Client: The target is a DUF3168 domain-containing protein from Pseudomonadota, possibly a single domain of it: MTAKLIQNFADELVSTLPTVTVRPALGKDYSLPAAIYSVRNGLRQLYYKDSWGLRTTEFTVTIYSKKYSELQELKGLVVAKFQGLNGSLGDSSISKITITNILDGYDDSLETIHRTTITLNVLD

The starting design is an 82-residue minibinder: SNYLPMSEEEEDELIIILANILFLQKRGKSVESDPDMRELLEMLRDFIRKFGYEQIMKVIRENFDPEEVEKLKKFMKEYLGQ

Here is the predicted structure of the unmutated complex.
């Protein structure tokens, strides 16, 4: 179940950003623009005293671009796709996706690279 | 008497590693061509050393579709000696 959700999320991210390098958040040398994702299962015990059926999976998507305007466009596409999504993600059943945080910034040094980090909770 | 059982948290970490391997394979990436695949391979190798192949296969069979199970078995045979 969690494995299918992860793969469906990554596939949907690829579909949402077809011109962007989409990768798990493991490496360093990506062609820009890039979107990297990471995954963490939620802590069900923190929300419930008993076992119940719903699980929260946290995804973090970080988008990098050399251009601020491109980054804002890509951010907008991810927000439009995922905020409030309910019912299904690919062939996974889900209750709801909620974007819980968006943090814009930039990485330093030789060339300015703009960054946005989007945190999403998937309740399934 | 060789291996400790995986915790629920360790099982979740393994599932994420395996799902990322499958995703990158779908995108045409290989251990030979992709540094992220090499990192995932090393993480999987460490799990097998720590928990034993039988426990890894139990998690795989329980959490992945039969086609995915076969892809993961082939991956481990090719790069990890099984």
């Amino acid at each position: 179940m969690t494995a299918k959700l992860i793969q469906n999320f990554a596939d949907e991210l690829v579909s949402t950003l077809p011109t962007v390098t989409v990768r798990p958040a493991l490496g360093k040398d990506y062609s820009l623009p890039a979107a990297i994702y990471s995954v963490r299962n939620g802590l069900r015990q923190l929300y419930y005293k008993d076992s119940w059926g719903l699980r929260t999976t946290e995804f973090t998507v970080t988008i990098y671009s050399k251009k601020y305007s491109e980054l804002q466009e890509l951010k907008g596409l991810v927000v439009a796709k995922f905020q409030g999504l309910n019912g299904s993600l690919g062939d996974s059943s889900i209750s709801k996706i909620t974007i819980t945080n968006i943090l814009d910034g930039y990485d330093d040094s030789l060339e300015t690279i703009h960054r946005t980090t989007i945190t999403l909770n998937v309740l399934d | 008497s060789n291996y400790l059982p995986m915790s629920e948290e360790e099982e979740d970490e393994l599932i994420i590693i395996l799902a990322n391997i499958l995703f990158l394979q779908k995108r045409g990436k290989s251990v030979e061509s992709d540094p992220d695949m090499r990192e995932l391979l090393e993480m999987l190798r460490d799990f097998i050393r720590k928990f034993g192949y039988e426990q890894i296969m139990k998690v795989i069979r329980e959490n992945f579709d039969p086609e995915e199970v076969e892809k993961l078995k082939k991956f481990m045979k090719e790069y990890l000696g099984q």

Where does it sit?

Consultant: Binder helix 1 lies across a largely hydrophobic patch of target Ala3, Ile6, Ala10, Val14, Pro24, Tyr37 and Val39, while helix 2 meets target Arg23, Leu26 and Gly27. All structures and outcomes here are computed, and none is confirmed by experiment. Each design is compared with the parent sequence, the best one so far.

Client: What about p.Asp12Gln/p.Ile15Trp? In helix 1, Asp12 hydrogen-bonds to target Asn41, and Ile15 touches target Ala3.

Consultant: It scores below the parent sequence. Gln12 meets target Asn41 without the hydrogen bond, and Trp15 rests on target Thr2 instead. Either the missing bond or the added bulk could be responsible.

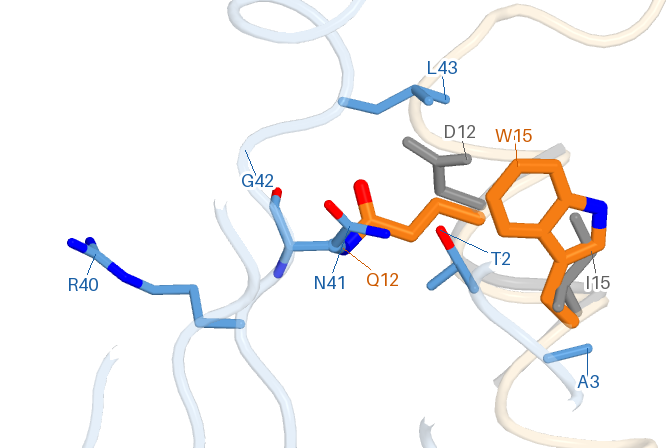
Substitutions p.Asp12Gln/p.Ile15Trp near target Thr2, Ala3 and Asn41, with old side chains gray, new ones orange and target residues blue. In every panel, a dashed line is a polar contact in that particular model; the text counts only contacts that most of the models share.

Client: And p.Asn20Ile/p.Glu68Asp? Asn20 in helix 1 touches target Pro24 and hydrogen-bonds to Tyr37; Glu68 in helix 4 bonds to target Gln7.

Consultant: This is predicted to weaken binding greatly. Asp68 keeps its bond, but Ile20 cannot bond to target Tyr37, and binder Leu22, Phe23 and Leu24 lose some packing. The missing amide is the likelier cause, though it is not isolated.

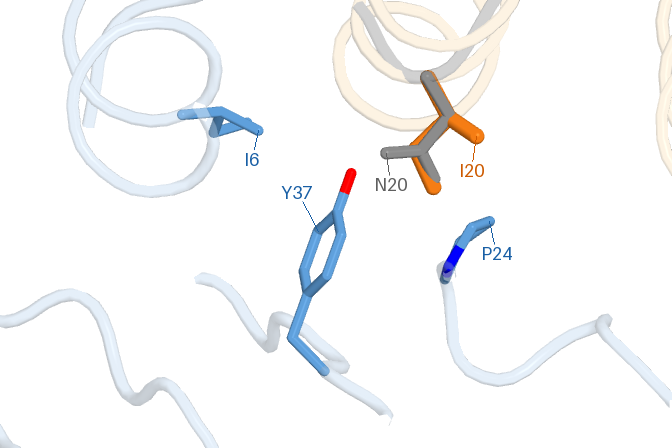
Substitution p.Asn20Ile beside target Ile6, Pro24 and Tyr37.

Client: Binder loop residue Phe64 rests on target Ala3. What does p.Phe64Arg do?

Consultant: It is expected to reduce affinity sharply. Arg64 still touches Ala3 and hydrogen-bonds to target Gln7, while binder Glu68 loses its own bond there. Despite new contacts elsewhere, a charge may suit this spot poorly.

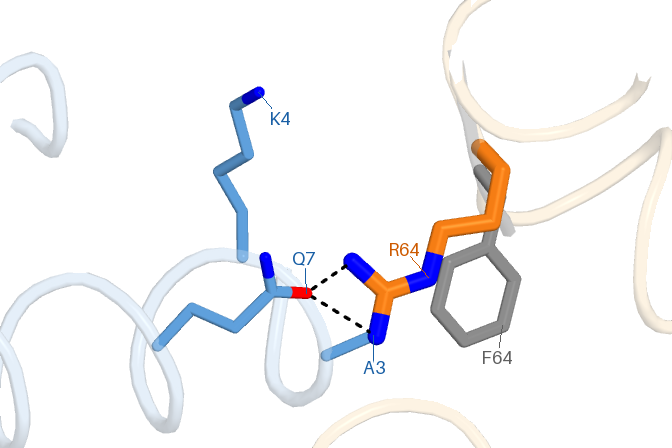
Substitution p.Phe64Arg near target Ala3, Lys4 and Gln7.

Client: How about p.Asp34Glu, where the binder loop forms a salt bridge with target Arg23?

Consultant: It scores about level with the parent sequence, which stays. The longer acid keeps the bridge, while binder Asp36 loses its own and touches target Tyr30.

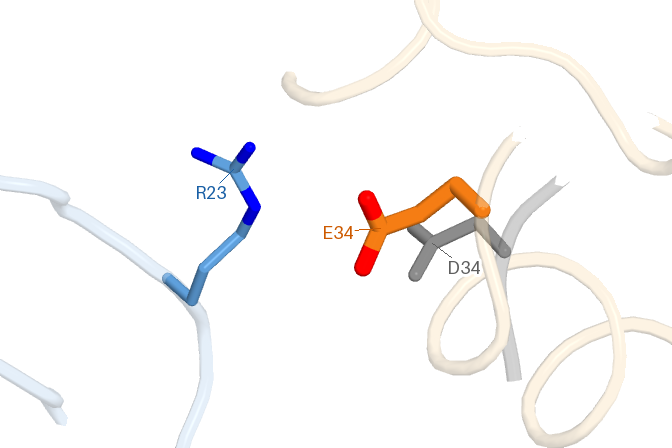
Substitution p.Asp34Glu beside target Arg23.

Client: Take p.Asp36Asn/p.Glu39Asp in helix 2. Both old residues touch target Leu26, and Asp36 also engages target Arg23 and the Gly27 backbone.

Consultant: The pair is predicted to impair binding. Both new residues hydrogen-bond to the target loop's backbone, which apparently does not repay the lost salt bridge and their packing against Leu26.

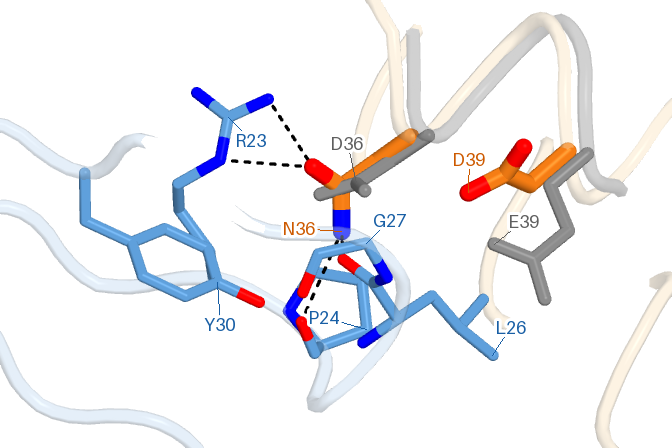
Substitutions p.Asp36Asn/p.Glu39Asp near target Arg23, Leu26 and Gly27.

Client: What of p.Phe23Tyr/p.Phe64Leu? Phe23 in helix 1 nestles among target Ala10, Val14, Pro24 and Tyr37; Phe64 meets target Ala3.

Consultant: It is far inferior by the score, and the binder cannot be placed reliably, so its contacts are unknown. A hydroxyl may be costly in that hydrophobic pocket, but Leu64 could contribute.

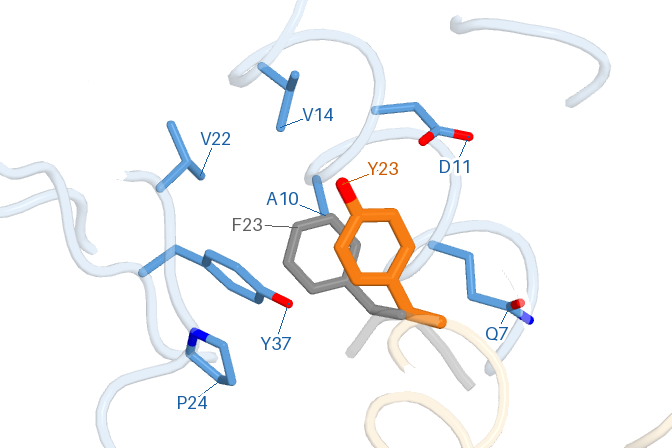
Substitution p.Phe23Tyr among target Ala10, Val14, Pro24 and Tyr37.

Client: Binder Leu24 lies against target Arg23 and Pro24. What happens with p.Leu24Gly?

Consultant: Binding is predicted to weaken greatly, and no dependable arrangement emerges. Glycine removes the packing side chain and probably loosens helix 1 too.

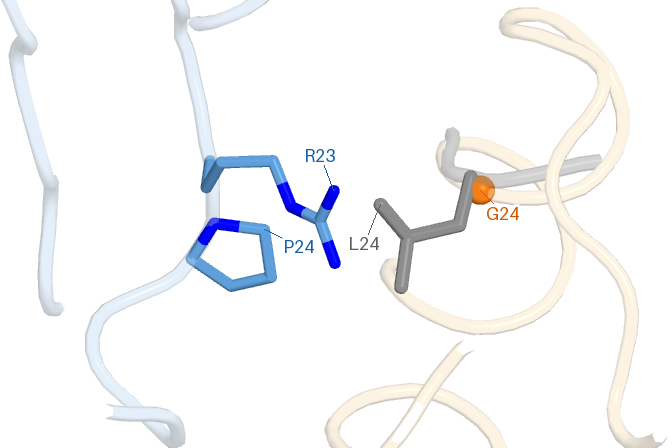
Substitution p.Leu24Gly, laid onto the parent sequence's pose, by target Arg23 and Pro24.

Client: And p.Asp12Phe, replacing the hydrogen-bond partner of target Asn41?

Consultant: It scores above the parent sequence and takes its place. The ring spreads over target Thr2, Arg40 and Asn41. Even polar residues offer carbon surfaces, and covering them seems worth more than the hydrogen bond.

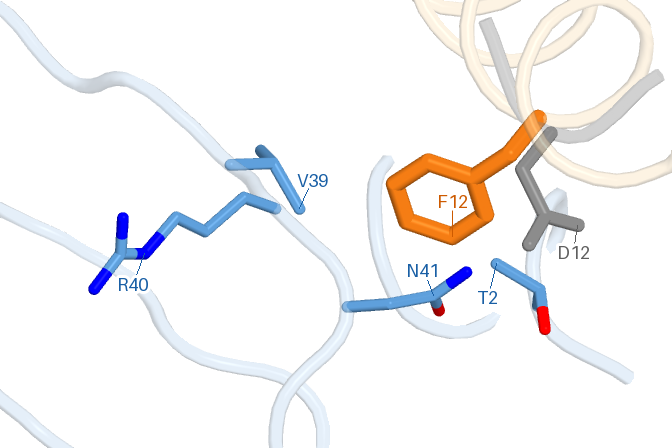
Substitution p.Asp12Phe near target Thr2, Val39, Arg40 and Asn41.

Client: What about p.Glu10Asp/p.Phe12Asp? Binder Glu10 has no lasting target contact, and Phe12 has the packing you just described.

Consultant: This is expected to reduce affinity, so Phe12 stays. Asp10 is also unengaged, and Asp12 touches only target Asn41, which fits the ring being useful.

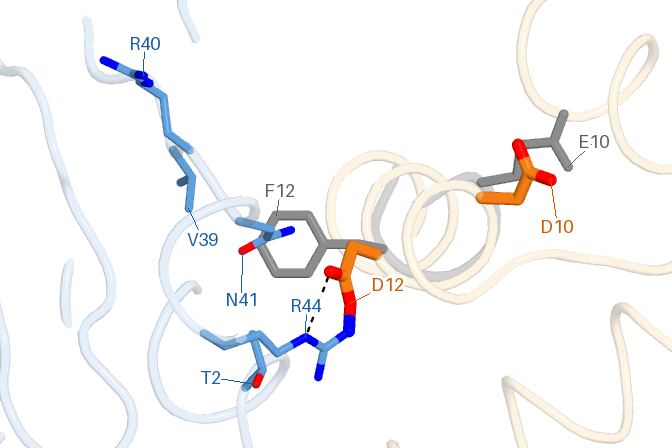
Substitutions p.Glu10Asp/p.Phe12Asp with target Thr2, Arg40 and Asn41.

Client: How does p.Asn20Phe fare, at the position touching target Pro24 and bonded to Tyr37?

Consultant: It scores far below the parent sequence. Phe20 leans on target Arg23 and Pro24, the binder shifts, and its Ala19, Phe23 and Leu24 lose packing. Both hydrophobic replacements drop the bond to target Tyr37, suggesting that a small polar residue helps seat the helix.

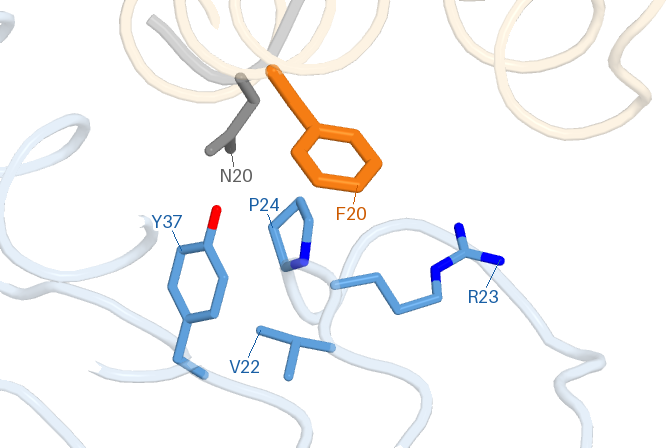
Substitution p.Asn20Phe near target Arg23, Pro24 and Tyr37.

Client: Consider p.Ile16Val/p.Lys29Met. Ile16 in helix 1 contacts target Ile6 and Val39; Lys29, in a loop, sits near the likewise positive target Arg23.

Consultant: The pair is predicted to strengthen binding and is carried forward. Val16 keeps the same partners, Met29 lies against target Arg23, and binder Glu8 gains a salt bridge to target Arg44. Either an easier fit or relieved repulsion could explain it.

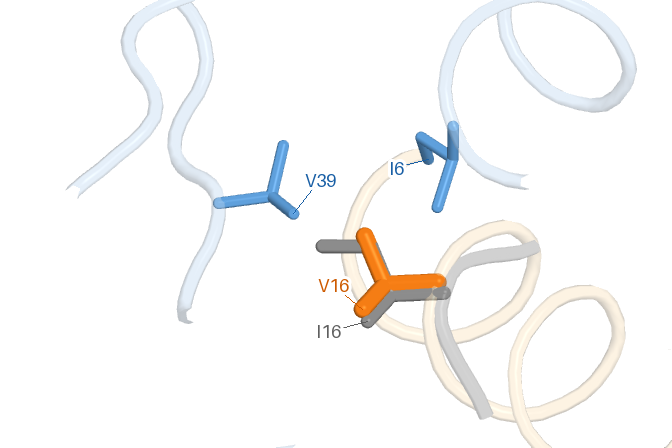
Substitution p.Ile16Val beside target Ile6 and Val39.

Client: And p.Glu8Arg/p.Arg27Asn, at opposite ends of helix 1? Glu8 pairs with target Arg44, and Arg27 touches target Val14.

Consultant: Predicted binding is about unchanged, and the parent sequence stays. Arg8 faces a like charge and Asn27 loses touch with the target, so neither original contact appears essential.

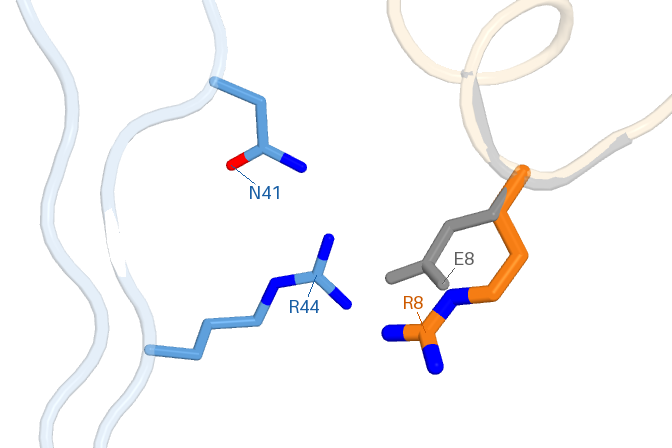
Substitution p.Glu8Arg near target Asn41 and Arg44.

Client: What of p.Glu9Asn/p.Asn63Ala? Glu9 only grazes target Asn41, and Asn63 in helix 3 brushes target Met1 and Ala3.

Consultant: The design scores about the same and is not kept. Asn9 has no stable partner, Ala63 remains marginal, and binder Glu8 loses its bridge. These positions probably contribute little.

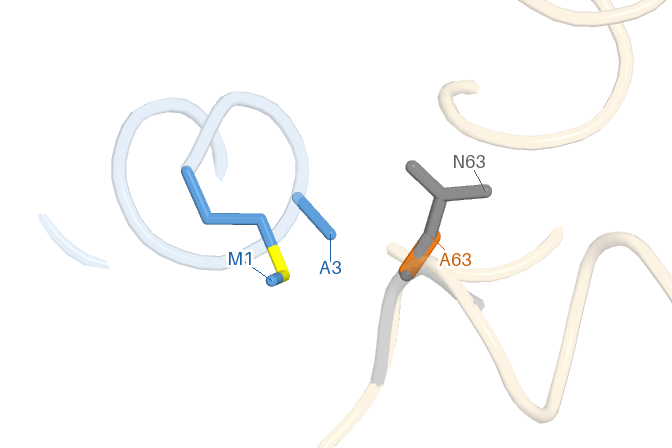
Substitution p.Asn63Ala near target Met1 and Ala3.

Client: Binder Phe23 now contacts target Ala10, Val14 and Tyr37. What does p.Phe23Arg do?

Consultant: It is predicted to impair binding severely, leaving the binder's placement uncertain. The pocket probably disfavors a buried charge, and a dislike of polarity would also fit the tyrosine design.

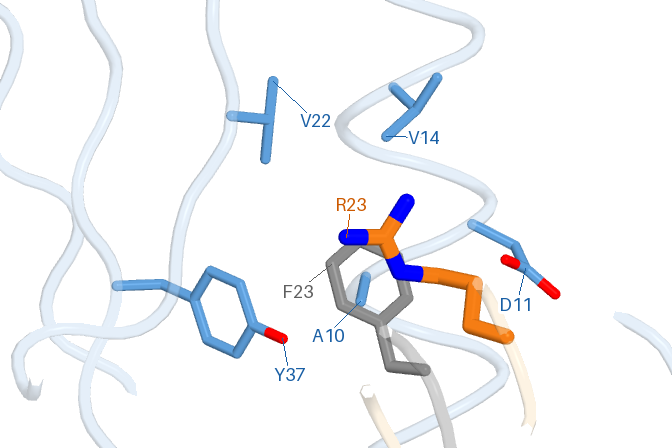
Substitution p.Phe23Arg among target Ala10, Asp11, Val14 and Tyr37.

Client: How about p.Ala19Arg/p.Leu24Ile? In helix 1, Ala19 touches target Ile6, and Leu24 target Pro24.

Consultant: By the score, it is far inferior. Arg19 meets target Ile6 and hydrogen-bonds to target Gln7 and the Ala3 backbone, while Ile24 keeps its partner. Binder Glu8, Val16 and Leu22 lose contacts. Crowding by arginine or isoleucine's different branching may matter, but the contacts do not settle it.

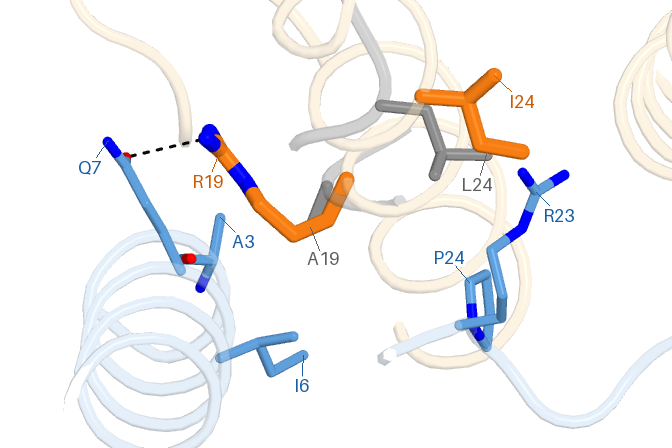
Substitutions p.Ala19Arg/p.Leu24Ile near target Ala3, Ile6, Gln7 and Pro24.

Client: And p.Glu9Phe/p.Phe64Trp, where Glu9 skims target Asn41 and Phe64 covers target Ala3?

Consultant: It scores below the parent sequence. Phe9 finds no steady partner, and Trp64 keeps target Ala3 while bonding to Gln7. Binder Glu8 loses its bridge, and Val16 leaves target Ile6. As with arginine, a hydrogen bond from position 64 seems not to offset other costs.

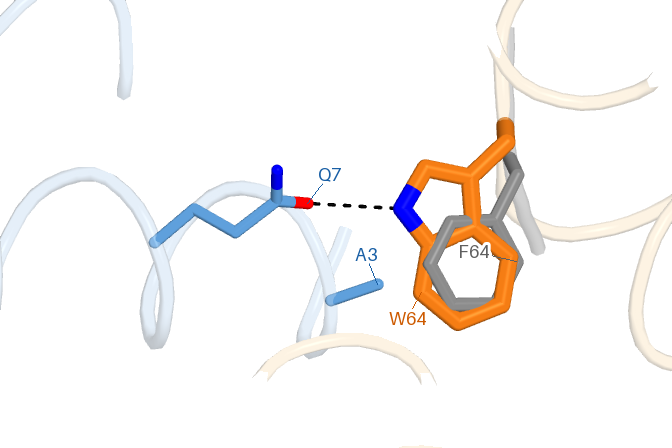
Substitution p.Phe64Trp beside target Ala3 and Gln7.

Client: Take p.Glu8Ala/p.Leu22Thr. Glu8 bridges to target Arg44, and Leu22 rests on target Gln7.

Consultant: Expected affinity hardly moves, so the parent sequence stays. Ala8 gives up its bridge, as does binder Glu68 with target Lys4, while Thr22 hydrogen-bonds to target Gln7. These changes may be minor or may cancel.

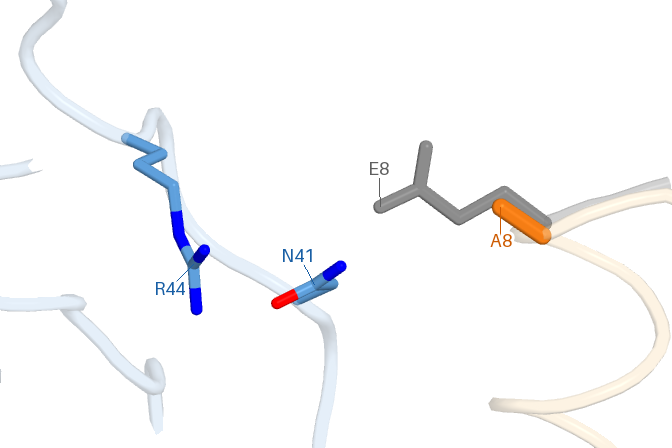
Substitution p.Glu8Ala near target Asn41 and Arg44.

Client: What about p.Ala19Val/p.Glu39Lys? Ala19 meets target Ile6, and Glu39 now only brushes target Leu26.

Consultant: This is expected to enhance affinity and becomes the parent sequence. Val19 reaches target Ala3, Ile6 and Gln7, while Lys39 lies along target Leu26 and hydrogen-bonds to its backbone. Binder Phe23 adds target Val22, though binder Val16, Leu22 and Glu68 lose contacts. Fuller packing at either substituted position could explain the gain.

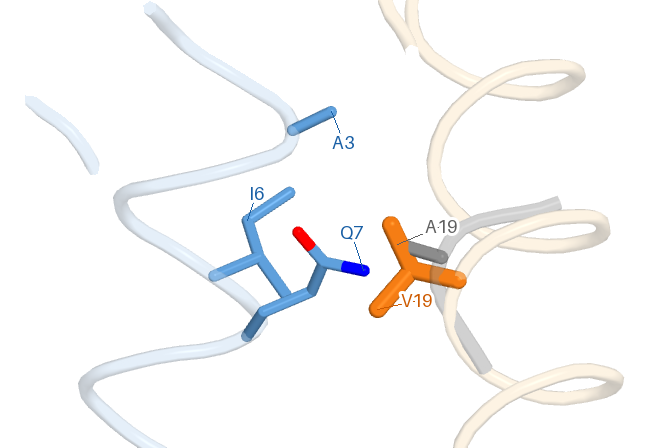
Substitution p.Ala19Val against target Ala3, Ile6 and Gln7.

Client: Binder Met29 lies against target Arg23. What does p.Met29Lys do?

Consultant: It scores about level, and Met29 stays. Lys29 again puts positive charge near target Arg23 at little apparent cost. That suggests Val16 drives the earlier paired gain, although the surrounding sequence now differs.

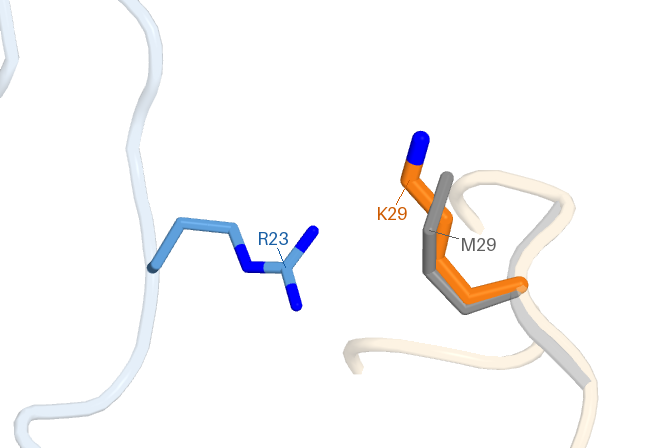
Substitution p.Met29Lys beside target Arg23.

Client: Which design comes out best overall?

Consultant: The one carrying p.Asp12Phe/p.Ile16Val/p.Ala19Val/p.Lys29Met/p.Glu39Lys: SNYLPMSEEEEFELIVILVNILFLQKRGMSVESDPDMRKLLEMLRDFIRKFGYEQIMKVIRENFDPEEVEKLKKFMKEYLGQ

It scores far above the starting design, and its interface is predicted with confidence.

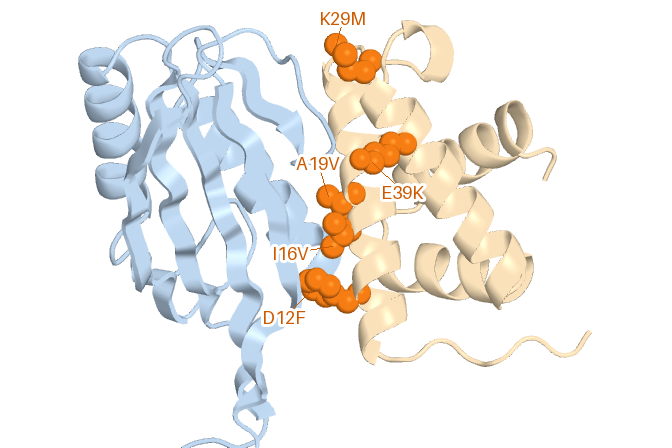
The whole final complex, with the target pale blue, the binder pale orange and side chains that differ from the start as orange spheres.

Client: So what does this target want from a binder?

Consultant: The predictions favor a helix with a closely fitted hydrophobic face. Binder Phe23 fills the pocket of target Ala10, Val14, Val22, Pro24 and Tyr37, and binder Leu24 covers target Arg23 and Pro24. Beside them, a small polar Asn20 bonds to target Tyr37. An aromatic ring at binder position 12, over target Thr2 and Val39 to Asn41, is the only gain shown by a lone substitution. Compact valines at 16 and 19 and lysine at 39 appear suitable, though each arrives in a pair.

Around that face, the predictions favor keeping binder Phe64 on target Ala3, helix 2 against target Leu26, and acidic side chains near target Arg23. Binder positions 8, 27, 29 and 63 look tolerant. The predictions argue against polar or charged groups at 23, hydrophobic replacements at 20, glycine at 24 and arginine at 64, and less certainly against bulky residues at 15 and 19.